The target was a HigB family toxin from a type II toxin-antitoxin system of a Phycisphaerae bacterium, possibly a single domain of it: MNVISRKKLKAFYDATSERRRHAKAFEDWFKLCRKARWQTFQDVKALFGQTDTARDTATRRTATIFDIGGNKYRIVTLIDYLRQTVFITHVMDHAEYDRQKWKKEI

The starting binder was a 118-residue nanobody: EVQLQESGGGLVQAGGSLRLSCAASGSDLSDLFFGWYRQAPGKQREVVAVINSLGTADYVDSVKGRFTISRDNAKNTVYLQMNSLKPEDTAVYYCNVLRFDVDTPDEWGKGTLVTVSS

Computed backbone of the complex, before any changes:
């Protein structure tokens, strides 16, 4: 998959020393996505078993949400399976994700 | 069905600039996401830049700070401003609609050729 952009991941995990401990997990996620050729959400979930979806009725878009660091962090994406592109919209800790402000920004 | 036509490619010296246009027709485009892609000879097509329905853009690292994607919903047109061009930017450039949850035929326009000479 084309993944855009790694810079959002790096900006997030470089922001604190605690997040930096999880740098390998974020980079491994990026590498796996880059190698993958997902056709459906089932393909995503087969590789990342904790992955979930959220549909925003206002935008009519389905976000695909990845769990990083044992439920500590979330990567929110929009996936174009046809164009083989993963668009990273947000990278957040669990508390910020639960506040759902990101739903209005996708 | 959305139909897309790329234009604005050409030959340019290294360090120069070009502006690509993607004219879209067929429906209201205000809710759609767009991407610019490129394909160099013997390489796979790659994403360059994306823009969401709100005008928020993101870029691959190799073009960040040099390229700017924008949209004009009134004209149904998406642009790619390319500055500080390098020979490695030489490719056929394509635009397309990003589709996140719809299974539709994979269609690409003819693209527009950008050649950057040293």
């Amino acid at each position: 998959m084309n993944v855009i952009s790694r810079k959002k991941l790096k900006a997030f995990y470089d922001a604190t020393s605690e997040r930096r401990r999880h740098a390998k997990a974020f980079e491994d996620w990026f590498k796996l996505c880059r190698k993958a050729r997902w056709q459906t959400f089932q393909d995503v979930k087969a590789l990342f078993g904790q992955t979930d979806t959220a549909r925003d009725t206002a935008t009519r878009r389905t976000a695909t949400i990845f769990d990083i660091g044992g439920n500590k962090y979330r990567i929110v994406t929009l996936i174009d399976y046809l164009r083989q592109t993963v668009f990273i919209t947000h990278v957040m800790d669990h508390a910020e994700y639960d506040r759902q402000k990101w739903k209005k920004e996708i | 069905e959305v139909q897309l036509q790329e234009s604005g490619g050409g030959l340019v010296q290294a360090g120069g600039s070009l502006r690509l246009s993607c004219a879209a027709s067929g429906s209201d485009l205000s809710d759609l996401f767009f991407g610019w892609y490129r394909q160099a000879p013997g390489k796979q097509r790659e994403v360059v830049a994306v823009i969401n329905s709100l005008g928020t853009a993101d870029y691959v690292d190799s073009v960040k700070g040099r390229f700017t994607i924008s949209r004009d919903n009134a004209k149904n047109t998406v642009y790619l401003q390319m500055n500080s061009l390098k020979p490695e930017d030489t490719a056929v450039y394509y635009c397309n609609v990003l589709r996140f949850d719809v299974d539709t035929p994979d269609e690409w326009g003819k693209g527009t050729l950008v050649t950057v000479s040293s």

The site combined the target's strand residues N2, I4, R61, L78, I79, D80, T85 and F87 with its loop residues S5, R37, Y81 to R83 and I106, and its helical residues R6 to K8, K104 and E105. The nanobody, numbered sequentially here, met it with all three CDRs and part of its framework. Its F33, V50 and F100 covered hydrophobic strand residues, its D58 paired with target K8, and its Y37, N96, V97, D106 and W108 gathered around target R83.

Nothing was measured in a laboratory, and both the structures and the effects described here came from computational prediction. Each candidate was built on the current lead and compared with it.

The first candidate carried R99K in CDR3, where the arginine hydrogen-bonded through its backbone to target D80 and lay near the like charge of target R83. Predicted binding was essentially unchanged, and the starting design remained the lead. Lysine kept the bond and packed against R83. A backbone bond needs no particular side chain, which may explain the tolerance.

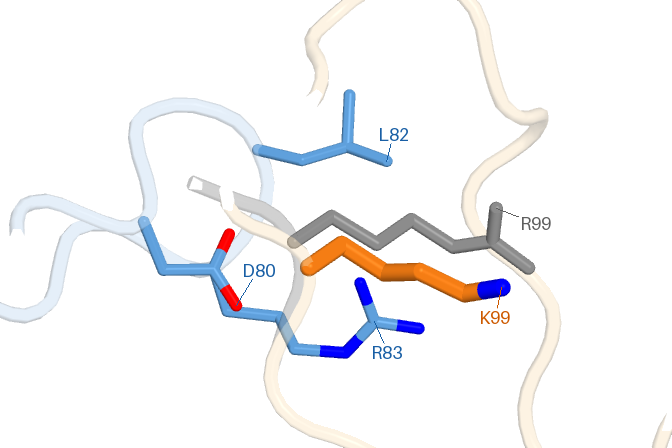
R99K beside target D80, L82 and R83, with the old side chain in gray, the new one in orange and target residues in blue. The close-ups each come from a single predicted structure, whose polar contacts are dashed; the description keeps to bonds found in a majority of the models.

Next door, L98G removed a side chain that only grazed target D80. It was predicted to impair binding and was dropped. The model found no reliable placement for this candidate. Glycine probably loosened CDR3, a reminder that a residue with little target contact may still support its neighbors.

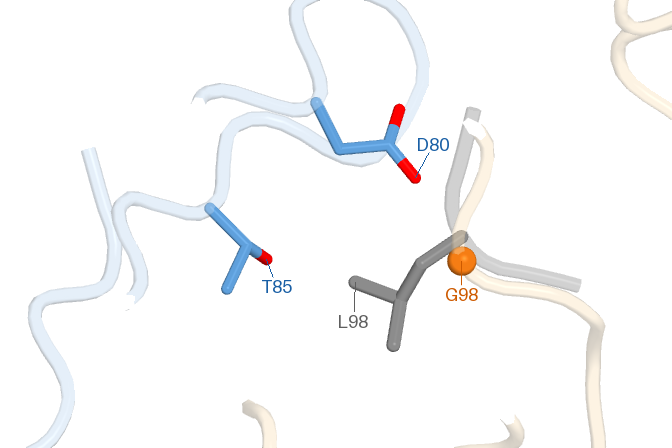
L98G with target D80 and T85.

In CDR2, L54A shortened a leucine that brushed target K104. The complex was predicted to be about as stable as before, so the lead stood. Alanine made no consistent target contact, suggesting that the leucine had contributed little.

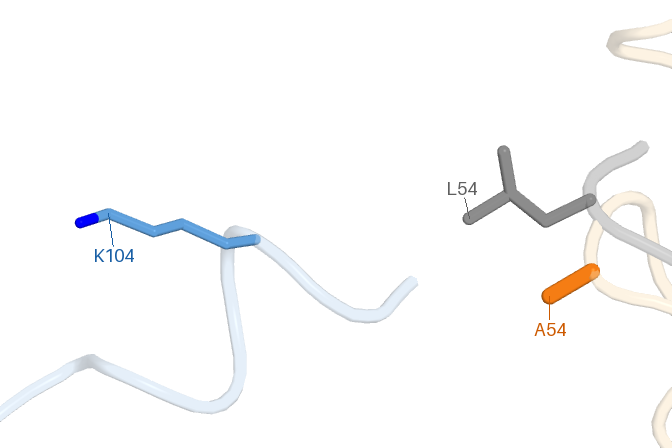
L54A with target K104.

F33I replaced the CDR1 ring that rested on target R61, L78 and F87. The prediction showed no real change in binding, and the substitution was not kept. Isoleucine lost L78 but held R61 and F87, so a branched hydrophobic side chain apparently covered enough of the patch.

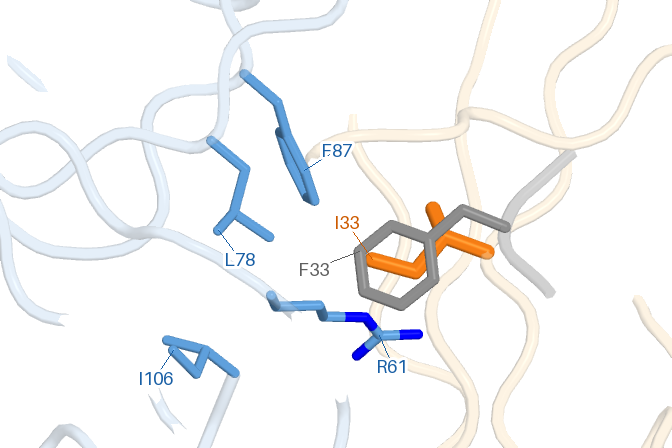
F33I with target R61, L78, F87 and I106.

L98M returned to the CDR3 leucine at the edge of target D80. Predicted binding held level, leaving the lead in place. Methionine touched target D80 and F87 only lightly. Set beside the glycine result, this suggested that the position needed some bulk, though not leucine specifically.

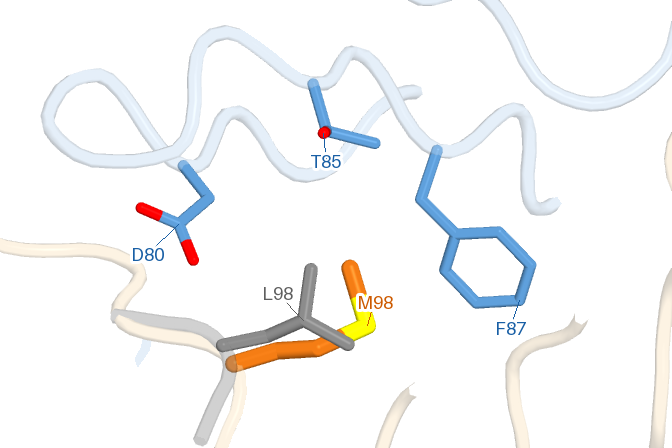
L98M with target D80, T85 and F87.

N52L made a CDR2 position hydrophobic where asparagine had scarcely reached target E105. It was predicted to be neutral and was set aside. Leucine packed on target F87, but binder F33 lost its own contact there, so one contact seems simply to have replaced another.

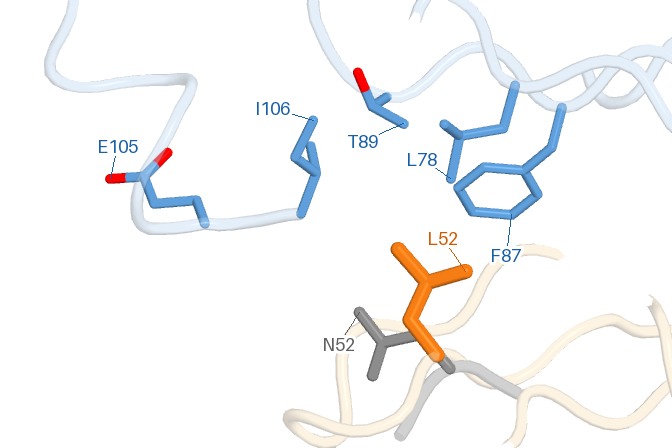
N52L with target L78, F87, T89, E105 and I106.

Y59K exchanged a CDR2 tyrosine that skimmed target I4 and S5. This candidate was predicted to destabilize the complex and was discarded. Lysine made the same faint contacts, which left the result unexplained. Added positive charge near the target's basic R6 to K8 stretch was one possible cause.

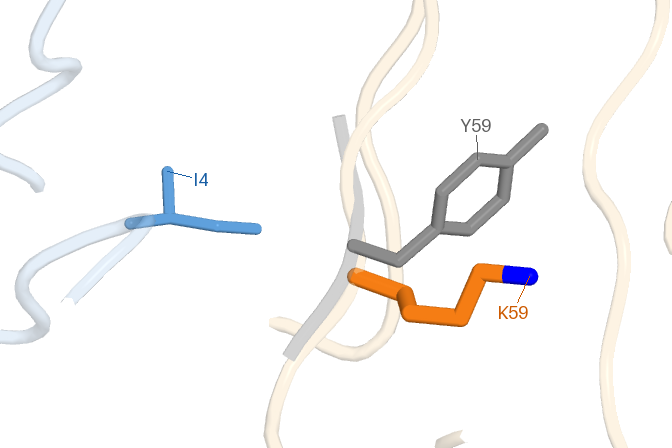
Y59K with target I4.

F100V and D106Y came together in CDR3. The phenylalanine had packed on target L78, I79 and D80, while the aspartate had touched target L82 and formed a salt bridge with R83. The pair was predicted to diminish binding and was rejected. No dependable pose emerged. Losing the ring or crowding position 106 could each have been responsible, and this candidate could not separate them.

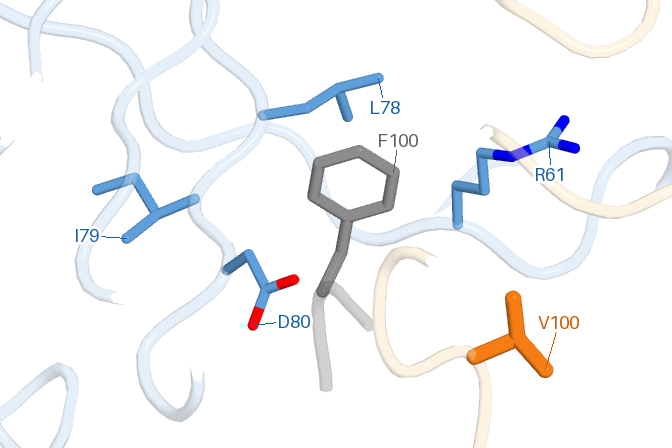
F100V, laid onto the earlier design's pose, with target R61, L78, I79 and D80.

V97Y enlarged a CDR3 residue whose backbone hydrogen-bonded to target R83. Binding was predicted to stay much the same, and the lead was retained. Tyrosine only grazed R83, and binder R99 lost its bond to target D80. Binder L98 and F100 took over from F33 on target F87, so gains and losses may have cancelled.

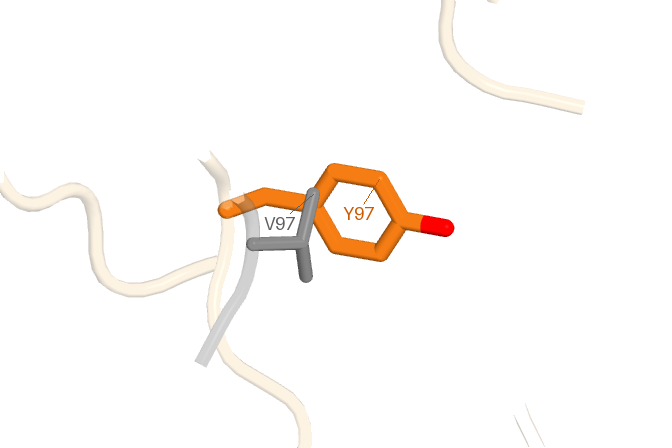
V97Y, with no target residue near enough to be drawn.

Another candidate combined F33Y, at the ring lying on target R61, L78 and F87, with L54R, at the leucine just reaching target K104. Together they were predicted to improve binding, and this became the current lead. Tyrosine preserved the ring's contacts, arginine hydrogen-bonded to the backbone of K104, and binder D58 gained a bond to the backbone of target S5. Arginine's long reach offered a plausible explanation, but neither substitution was tested alone.

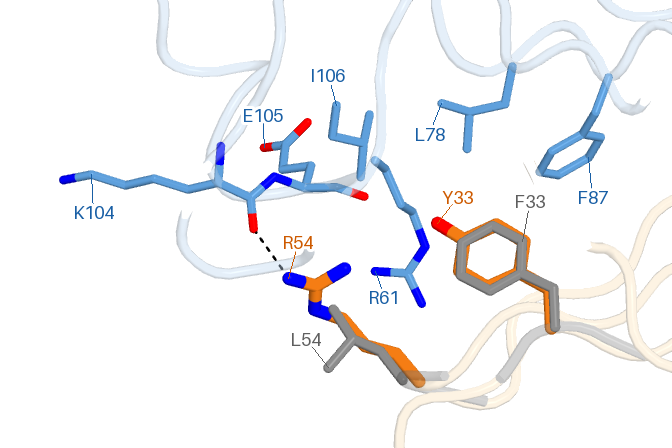
F33Y and L54R with target R61, L78, F87, K104, E105 and I106.

R54K then altered the arginine bonded to the backbone of target K104. It made no appreciable difference to predicted binding, so arginine stayed. Lysine formed the same bond, implying that either long, basic hydrogen-bond donor could serve.

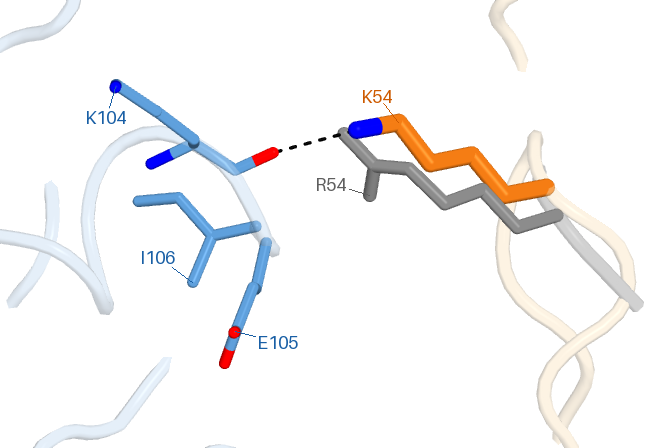
R54K with target K104, E105 and I106.

F100P was paired with E107K in CDR3. In the current lead, F100 lay against target R61, L78, I79 and D80, whereas E107 had only marginal contact with target R83. The combination was predicted to impair binding and was not adopted. Proline kept only I79, and lysine remained marginal to R83. Lost aromatic packing was a likely cause, although the charge reversal beside an arginine could also have mattered.

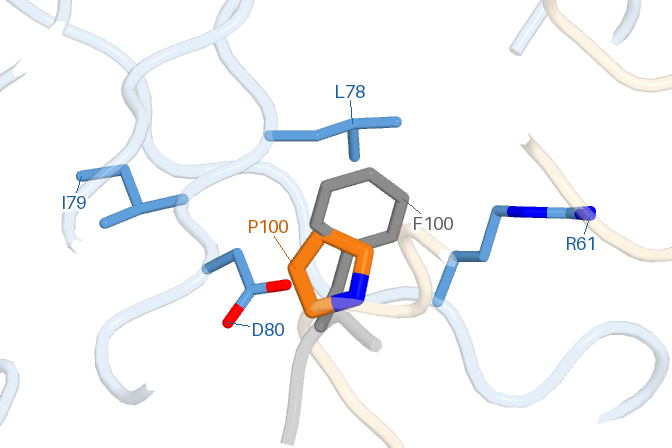
F100P with target R61, L78, I79 and D80.

S53H put a ring on a CDR2 position where serine barely met target R61. The substitution was predicted to stabilize the complex and joined the lead. Histidine packed on I106, the target's C-terminal residue, although binder N96 lost its hydrogen bond to target R83. The larger side chain probably reached surface that serine had left uncovered.

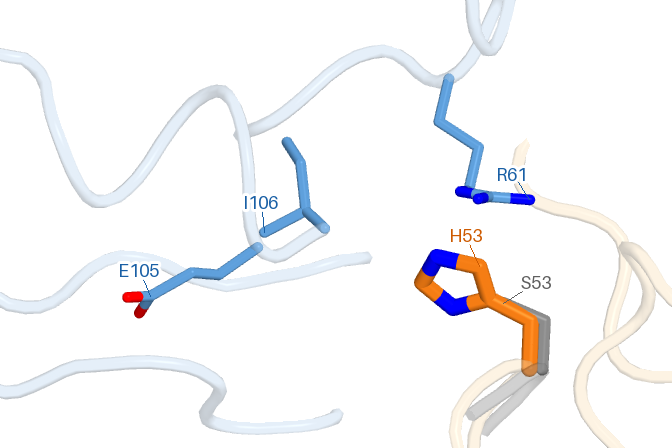
S53H with target R61, E105 and I106.

In CDR1, D31F replaced an aspartate that by now held target R61 through both a backbone hydrogen bond and a salt bridge. Binding was predicted to diminish, so the aspartate was kept. Phenylalanine retained only the backbone bond, and a large nonpolar ring presumably suited this charged spot poorly.

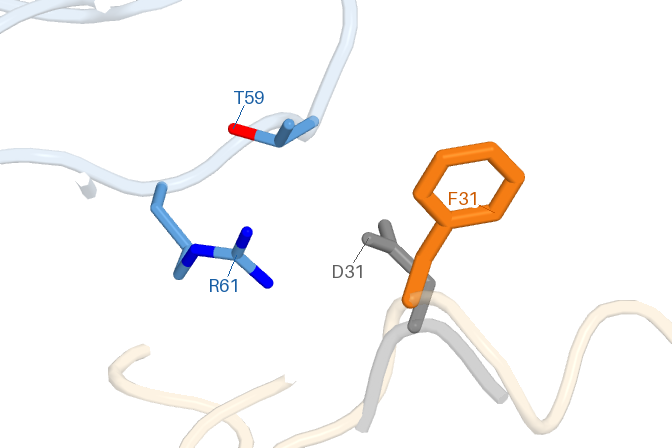
D31F with target T59 and R61.

D31H changed that same partner of target R61. Here the predicted effect was negligible, and the lead did not change. Histidine also kept the backbone bond and lost the salt bridge, while binder N96 regained its bond to target R83. The salt bridge therefore looked dispensable, and polarity may have been what distinguished histidine from phenylalanine.

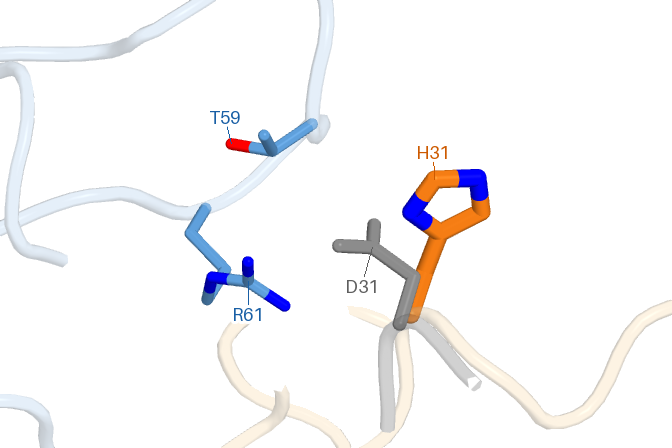
D31H with target T59 and R61.

Y33G stripped away the CDR1 side chain covering target R61, L78 and F87. It was predicted to destabilize the complex and went no further. Glycine hardly touched R61, binder H53 shifted from target I106 to R61, and CDR3 lost contacts with target I79 and D80. Since isoleucine had been tolerated earlier, hydrophobic bulk seemed to be the requirement.

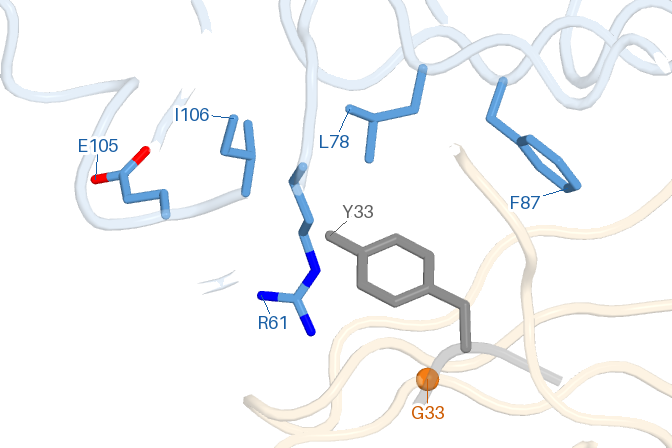
Y33G with target R61, L78, F87, E105 and I106.

D106A trimmed a CDR3 aspartate that still packed on target L82 but, in the current lead, no longer formed its salt bridge with target R83. This was predicted to boost binding and was carried forward. Alanine kept the L82 contact, binder L98 settled onto target D80 and R83, and framework D61 formed a salt bridge with target R6, while binder D58 lost its bond to the S5 backbone. A small nonpolar group likely fitted beside leucine better than an unpaired charge did.

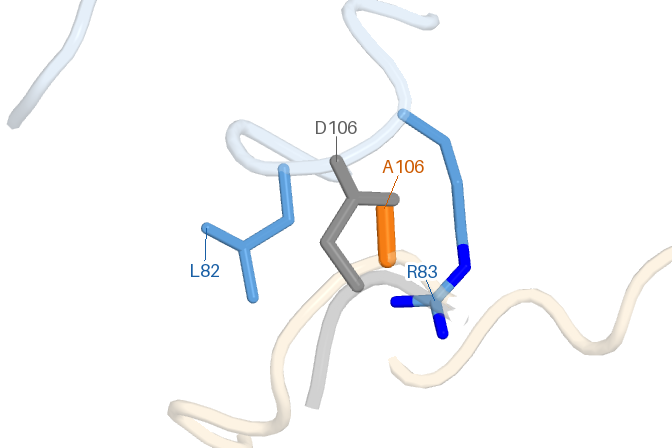
D106A with target L82 and R83.

A57G removed the methyl group from a CDR2 residue with no persistent target contact. The candidate was predicted to improve binding and took over as the lead. Glycine made no steady contact either, but binder R54 now packed on target E105 and binder D58 on target F87. The effect was probably indirect, with a more permissive backbone letting these neighbors settle.

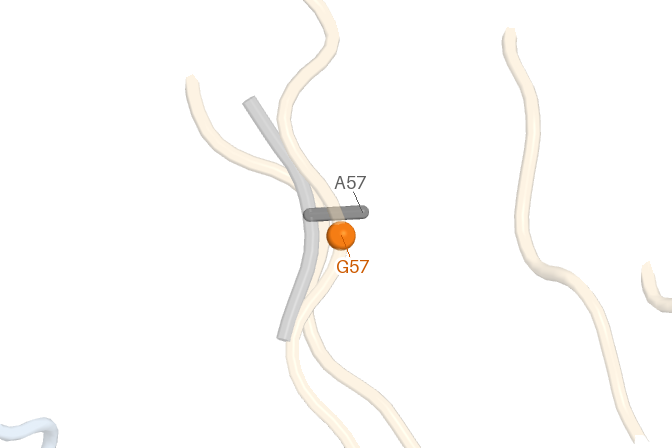
A57G, with no target residue close enough to appear.

That candidate was the best overall. It carried F33Y, S53H, L54R, A57G and D106A, had a confidently modelled interface, and was predicted to bind far better than the starting nanobody.

Its sequence was: EVQLQESGGGLVQAGGSLRLSCAASGSDLSDLYFGWYRQAPGKQREVVAVINHRGTGDYVDSVKGRFTISRDNAKNTVYLQMNSLKPEDTAVYYCNVLRFDVDTPAEWGKGTLVTVSS

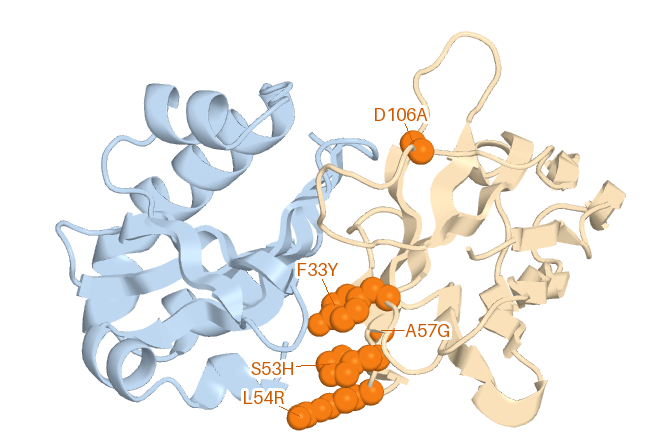
The whole final complex, with the target in pale blue, the binder in pale orange and side chains that differ from the start as orange spheres.

For this target, the predictions favored hydrophobic cover over its strands. Binder position 33 needed an aromatic or branched hydrophobic side chain against target R61 and F87, and position 98 needed a residue such as leucine or methionine. Binder F100, spanning target L78 to D80 and F87, looked worth preserving, though it was only ever replaced alongside another substitution. Throughout, the lead also kept binder V50 and D58 on target I4, the D58 salt bridge to target K8, and CDR3 backbone bonds to target D80 and R83.

Around that core, the predictions favored histidine at binder position 53 against target I106, arginine or lysine at 54 reaching the backbone of target K104, glycine at 57, and alanine at 106 beside target L82. Binder position 31 accepted aspartate or histidine next to target R61. The choices to avoid were glycine at binder position 33 or 98, phenylalanine at 31, lysine at 59 and, less certainly, small side chains at 100.